# Fitting a nanobody to a bacterial SRPBCC domain-containing protein

This site on a bacterial SRPBCC domain-containing protein asks for two kinds of chemistry at once. Nonpolar side chains on its loops and helical surface offer close packing, while nearby charged groups need polar partners or access to water. The binder, a 113-residue nanobody, must serve both. All complexes here are computer models, and the binding outcomes are predictions drawn from them rather than measurements.

Target sequence: MKVVEVRRTIDAPPGKVWAILTDAKALQSSRLGITRIEGDIAPGSRFKLWAEVSPDRAFSLRVAECEANRHMVWEGGMPLGLFTGRRHYHLTPAGGGTELHIREEFTGLLSGLIWKSMPDLNPAFNQMADGVKRLAEGGRVEP

Starting nanobody: QVQLVESGGGLVQPGRSLRLSCAASGYTIRNSPIAWYRQAPGKQRELVASILTESLTVYADSVKGRFTISRDNGKNTVYLQMNSLKPEDTAVYYCNVDTFQYWGQGTQVTVSS

Residues are numbered sequentially along each chain, not by an antibody scheme.

At the start, the binder's framework residues Tyr37, Arg45, Leu47 and Trp103 cover the target loop containing Met78, Pro79, Leu80 and Leu82. CDR1 meets target Asp56 and Arg57, CDR2 reaches the helical residues Leu113, Ile114 and Ser117, and CDR3's Asp98 forms a salt bridge with target Lys48. Each design mutates the best binder so far, called the template, and is compared with it.

## Design 1: T53G and F100L

Q: The binder's Thr53 (CDR2) grazes target Arg57, and its Phe100 (CDR3) rests on target Gly77, Met78 and Pro79. Would T53G with F100L be a gain or a loss for binding?

A: A predicted loss, so the template stays. No reliable complex emerges. Glycine may loosen CDR2, but the two mutations cannot be judged separately.

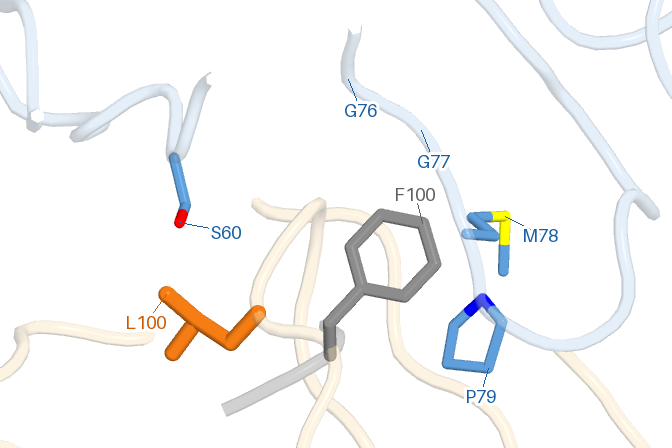
F100L near target Gly77, Met78 and Pro79, with the old side chain gray, the new one orange and target residues blue. These views use one predicted model apiece and draw its polar contacts as dashes; the discussion ignores those that don't recur across predictions.

## Design 2: F100V and Q101L

Q: Beside Phe100 and its contacts with the target loop, the binder's Gln101 brushes target Arg46 and Ser60. How does F100V with Q101L compare with the template?

A: It probably matches the template, which is retained. Val100 only skims target Arg46, and Leu101 makes no lasting contact. The ring's packing appears dispensable, at least in this pairing.

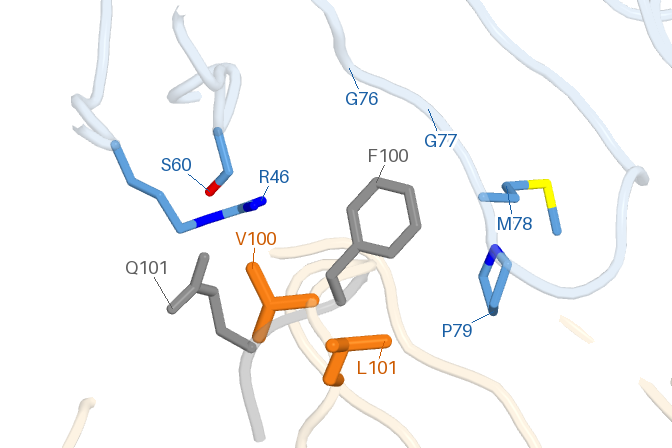
F100V and Q101L with target Arg46, Ser60 and Gly76 through Pro79.

## Design 3: L56M

Q: The binder's Leu56, in CDR2, lies against target Ile114 and Ser117. Is L56M bad news for binding?

A: Yes, the prediction is worse, and leucine stays. The variant cannot be placed with confidence. Methionine is also nonpolar, but its flexible, unbranched chain may fit this helical surface less snugly.

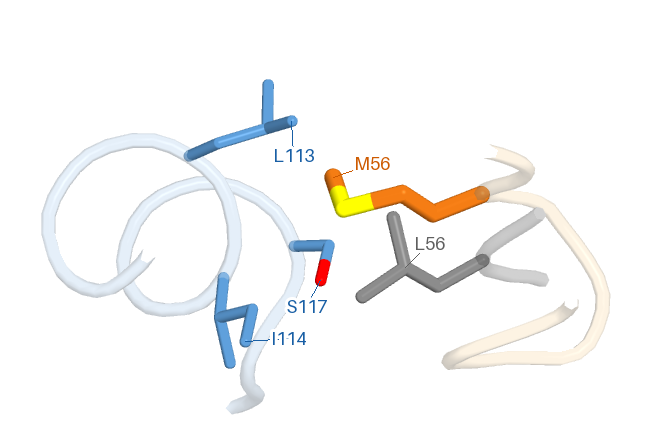
L56M beside target Leu113, Ile114 and Ser117.

## Design 4: F100K

Q: The binder's Phe100 covers target Gly77, Met78 and Pro79. Would F100K be a gain or a loss?

A: A large predicted loss, and it is discarded. No dependable pose shows the new contacts. Since valine was tolerated in Design 2, charge is a likelier culprit than loss of the ring: this loop is largely nonpolar, and target Arg46 is nearby.

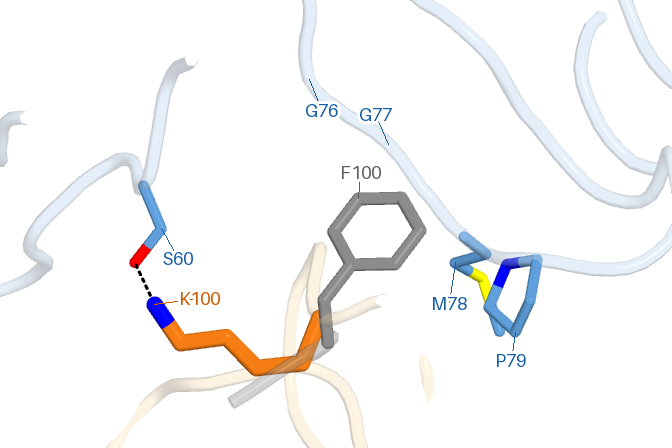
F100K with target Ser60 and Gly76 through Pro79.

## Design 5: P33E and Q101S

Q: The binder's Pro33, in CDR1, sits against target Arg57, while Gln101 lightly touches target Arg46 and Ser60. How does P33E with Q101S measure up?

A: It probably falls far short of the template, which stands. The binding arrangement is unresolved. Glutamate could in principle pair with arginine, but proline's rigid ring may matter more. A cost from Q101S cannot be excluded.

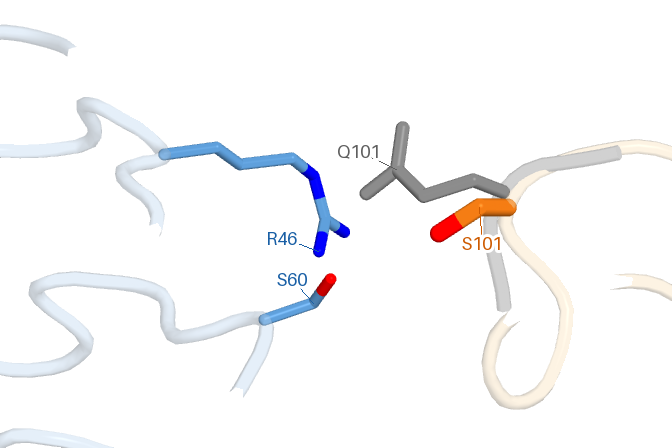
Q101S near target Arg46 and Ser60, with the variant laid onto the earlier design's pose.

## Design 6: N31D and E54P

Q: The binder's Asn31 (CDR1) contacts target Asp56, and Glu54 (CDR2) has no consistent partner. Are N31D and E54P bad news?

A: No, they are predicted good news, and both enter the template. Asp31 hydrogen-bonds to target Trp50 and pairs backbone to backbone with Ala58, while still touching the like-charged Asp56. Binder Tyr27 gains a hydrogen bond to target Lys48, and Gln101 settles against Arg46. Pro54 makes no steady contact but may stiffen CDR2, so either mutation could contribute.

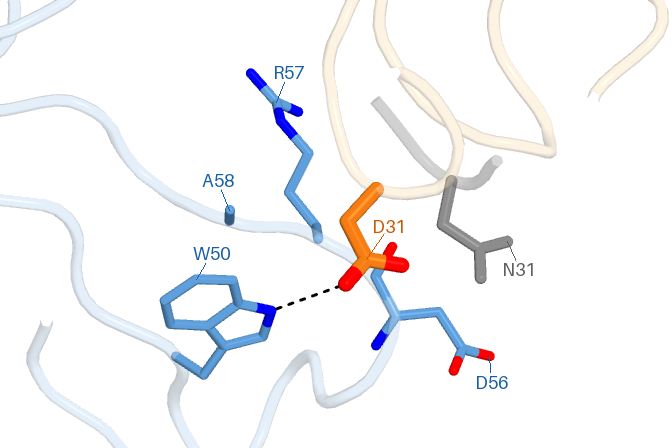
N31D among target Trp50, Asp56, Arg57 and Ala58.

## Design 7: Y27F and F100W

Q: The binder's Tyr27, in CDR1, hydrogen-bonds to target Lys48, and Phe100 now spans target Gly76 through Pro79. Would Y27F with F100W be a gain or a loss?

A: Neither, by prediction, so the template holds. Without the hydroxyl, Phe27 has no steady contact. Trp100 lies on target Glu75 and Gly76, and binder Gln101 leaves Arg46. Either the lost contacts matter little or the larger ring compensates.

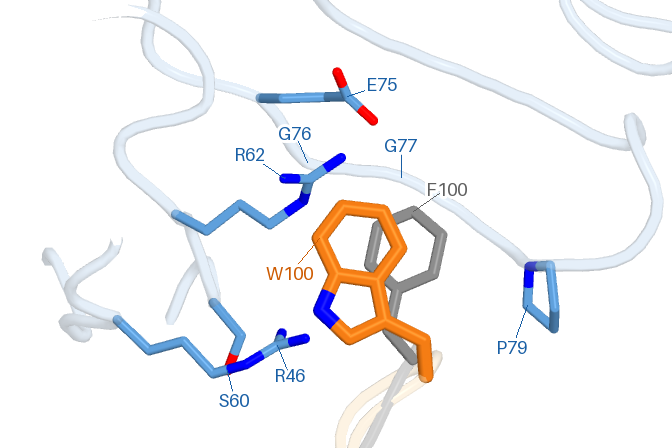
F100W with target Arg46, Glu75, Gly76, Gly77 and Pro79.

## Design 8: V58A

Q: The binder's Val58, in CDR2, makes only glancing contact with target Leu110 and Leu113. How does V58A compare with the template?

A: It probably performs far worse, and valine is kept. No trustworthy pose is found. Such light contacts hardly explain the drop, though valine may shield the edge of the nonpolar patch or support CDR2's shape.

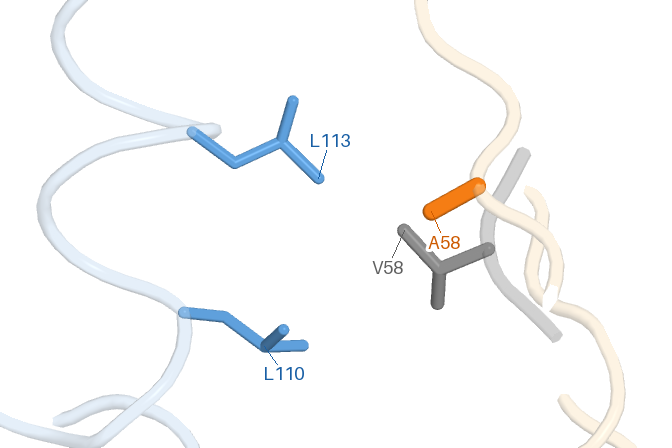
V58A beside target Leu110 and Leu113.

## Design 9: F100K

Q: In the current template, binder Phe100 lies along target Gly76 through Pro79. Is F100K bad news in this setting?

A: Yes, very bad news in the model, and it is dropped again. Lys100 reaches target Met78 and Pro79 but gains no salt bridge. Holding an unpaired charge against nonpolar residues is probably costly.

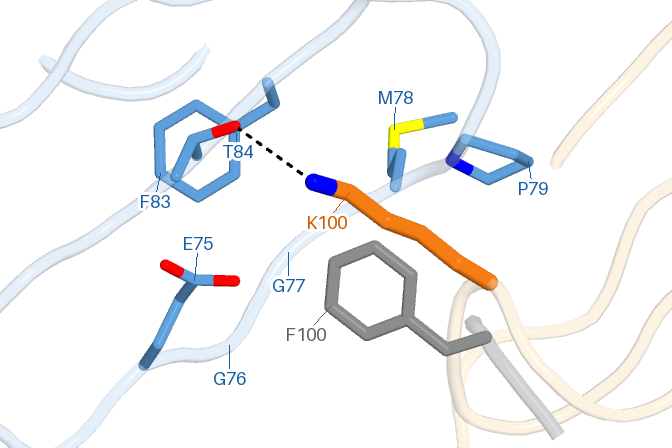
F100K near target Glu75 through Pro79, Phe83 and Thr84.

## Design 10: L52I

Q: The binder's Leu52, in CDR2, nestles against target Met78 and Ile114, and its backbone hydrogen-bonds to Arg57. Would L52I be a gain or a loss?

A: A predicted gain, and Ile52 joins the template. The contacts are unchanged, so they do not explain it. Branching closer to the backbone may improve the fit or steady the local conformation.

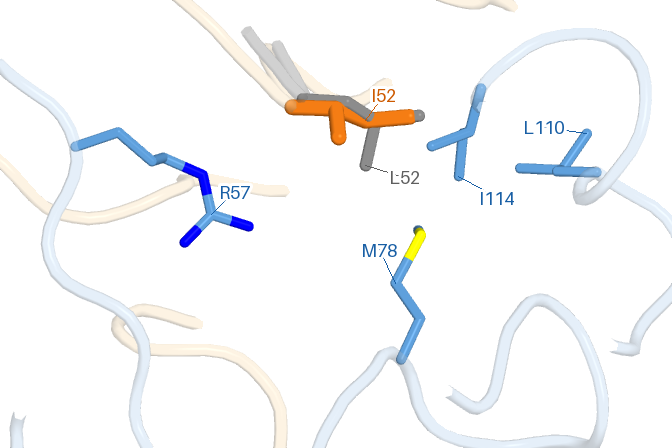
L52I among target Arg57, Met78, Leu110 and Ile114.

## Design 11: P33D and D98E

Q: The binder's Pro33 rests on target Arg57, and Asp98 hydrogen-bonds to target Ser60. How does P33D with D98E fare against the template?

A: It probably does much worse, and neither mutation is kept. Asp33 forms a salt bridge with Arg57, but Glu98 merely touches Ser60. Binder Ile52 loses its bond to Arg57 and its packing on target Met78. Binder Tyr27 releases target Lys48, which bonds to the backbone of binder Thr28 instead, and binder Asp31 gains packing on target Trp50. The new contacts seem not to repay the disruption, whichever mutation causes it.

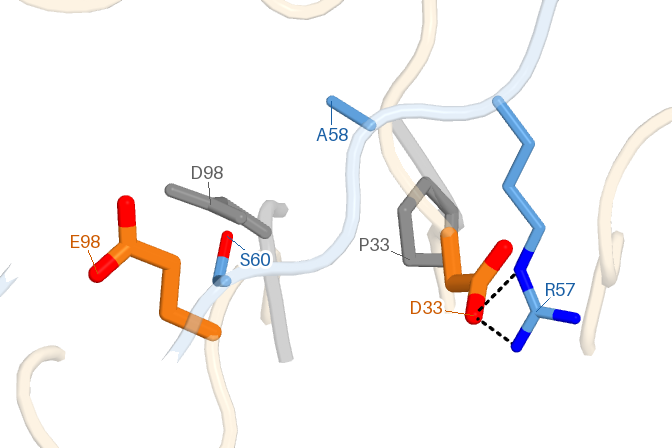
D98E and P33D with target Arg57, Ala58 and Ser60.

## Design 12: P33L and S50Q

Q: The binder's Pro33 contacts target Arg57, and Ser50, in CDR2, just reaches target Met78. Are P33L and S50Q bad news?

A: Yes, a severe loss is predicted, leaving the template unchanged. No convincing complex forms in the model. Glutamine may crowd Met78, and leucine lacks proline's backbone constraint. Every Pro33 replacement so far has fared badly, though always alongside another mutation.

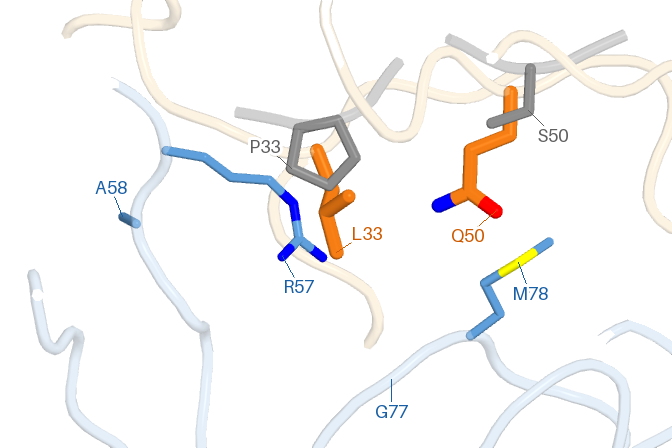
P33L and S50Q near target Arg57, Ala58, Gly77 and Met78.

## Design 13: T53S and T99G

Q: The binder's Thr53 skims target Arg57, while Thr99, in CDR3, touches target Gly77 and hydrogen-bonds to its backbone. Would T53S with T99G be a gain or a loss?

A: A predicted gain, and both are carried forward. Ser53 sits more firmly against Arg57, while Gly99 gives up the hydrogen bond and only brushes target Gly77, Met78 and Pro79. Less bulk may let the loops settle better, but the credit cannot be divided.

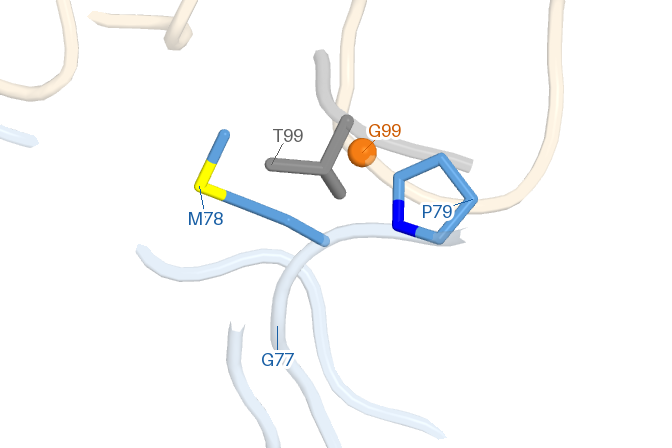
T99G beside target Gly77, Met78 and Pro79.

## Design 14: D31M

Q: The binder's Asp31 hydrogen-bonds to target Trp50 and the Ala58 backbone, and packs along Asp56, Arg57 and Ala58, close to Asp56's negative charge. How does D31M compare?

A: It probably underperforms the template, so aspartate remains. Met31 touches target Asp56 and Arg57 but makes neither hydrogen bond. Binder Tyr27 and Ser32 also lose their bonds to target Lys48, as does Ile52 to Arg57. Aspartate appears to organize a polar network that outweighs the nearby repulsion.

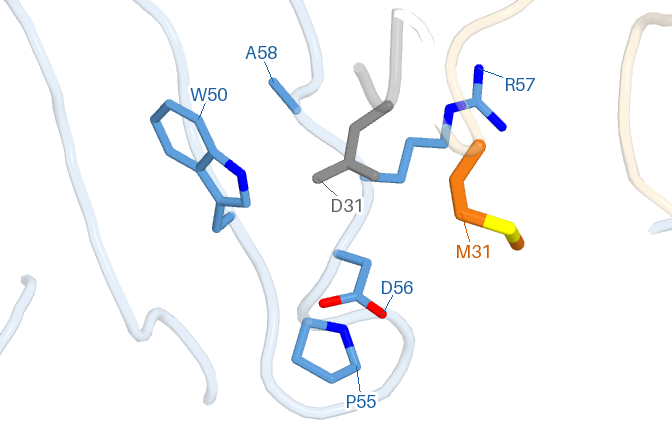
D31M with target Trp50 and Pro55 through Ala58.

## Design 15: Y27Q and F100L

Q: The binder's Tyr27 hydrogen-bonds to target Lys48, and Phe100 covers target Gly76 through Pro79. Are Y27Q and F100L bad news?

A: No, the prediction improves, and this becomes the template. Gln27 only grazes Lys48, which now forms a salt bridge with binder Asp98, although Asp98 loses its bond to target Ser60. Leu100 packs on target Arg46 as binder Gln101 leaves it, and binder Leu47 gains contact with target Met78. The rearrangement may explain the gain, but neither mutation is isolated. F100L's different showing in Design 1 suggests that context matters.

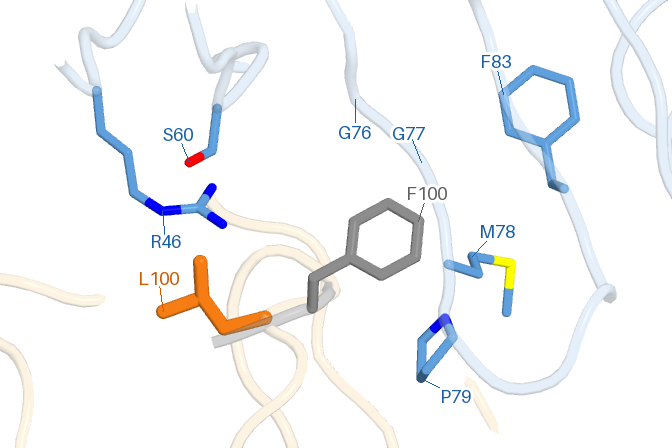
F100L with target Arg46, Ser60, Gly76 through Pro79 and Phe83.

## Design 16: G99S

Q: The binder's Gly99 lightly touches target Gly77, Met78 and Pro79. Would G99S be a gain or a loss?

A: A predicted loss, so glycine stays. Ser99 presses on Met78 without restoring threonine's hydrogen bond to Gly77. CDR3 may benefit from glycine's small size or backbone freedom here.

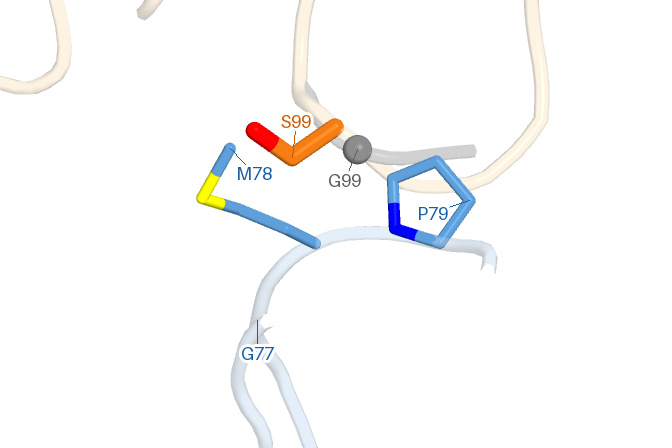
G99S beside target Gly77, Met78 and Pro79.

## The resulting binder

Design 15 is the best overall, carrying Y27Q, N31D, L52I, T53S, E54P, T99G and F100L. It is predicted to bind far better than the starting nanobody, and its interface is modeled with confidence.

Final sequence: QVQLVESGGGLVQPGRSLRLSCAASGQTIRDSPIAWYRQAPGKQRELVASIISPSLTVYADSVKGRFTISRDNGKNTVYLQMNSLKPEDTAVYYCNVDGLQYWGQGTQVTVSS

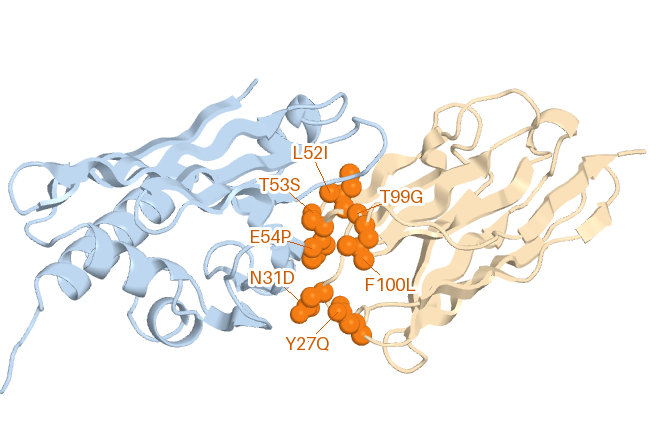
The final complex, with the target pale blue, the binder pale orange and side chains that differ from the start as orange spheres.

## What this target wants

The predictions favor well-fitted nonpolar side chains in CDR2: Ile52 against target Met78 and Ile114, Leu56 against the helical surface, and valine rather than alanine at 58. Binder Tyr37, Arg45, Leu47 and Trp103 cover the target's nonpolar loop in the final model, though none was varied.

On the polar side, the models favor binder Asp31 bonding to target Trp50 and the Ala58 backbone, with Ser32 and Asp98 engaging target Lys48. Binder Pro33, Ser53 and Pro54 accompany the better designs near target Arg57, although their effects were never isolated. In CDR3, glycine is preferred to serine at 99, and position 100 accepts nonpolar side chains of several sizes, depending on context.

The predictions argue against lysine at binder position 100, methionine at 31 or 56 and, less certainly, replacing Pro33. They also caution against judging by single contacts: a design with a new salt bridge can fare far worse, and a lightly touching valine can be costly to trim.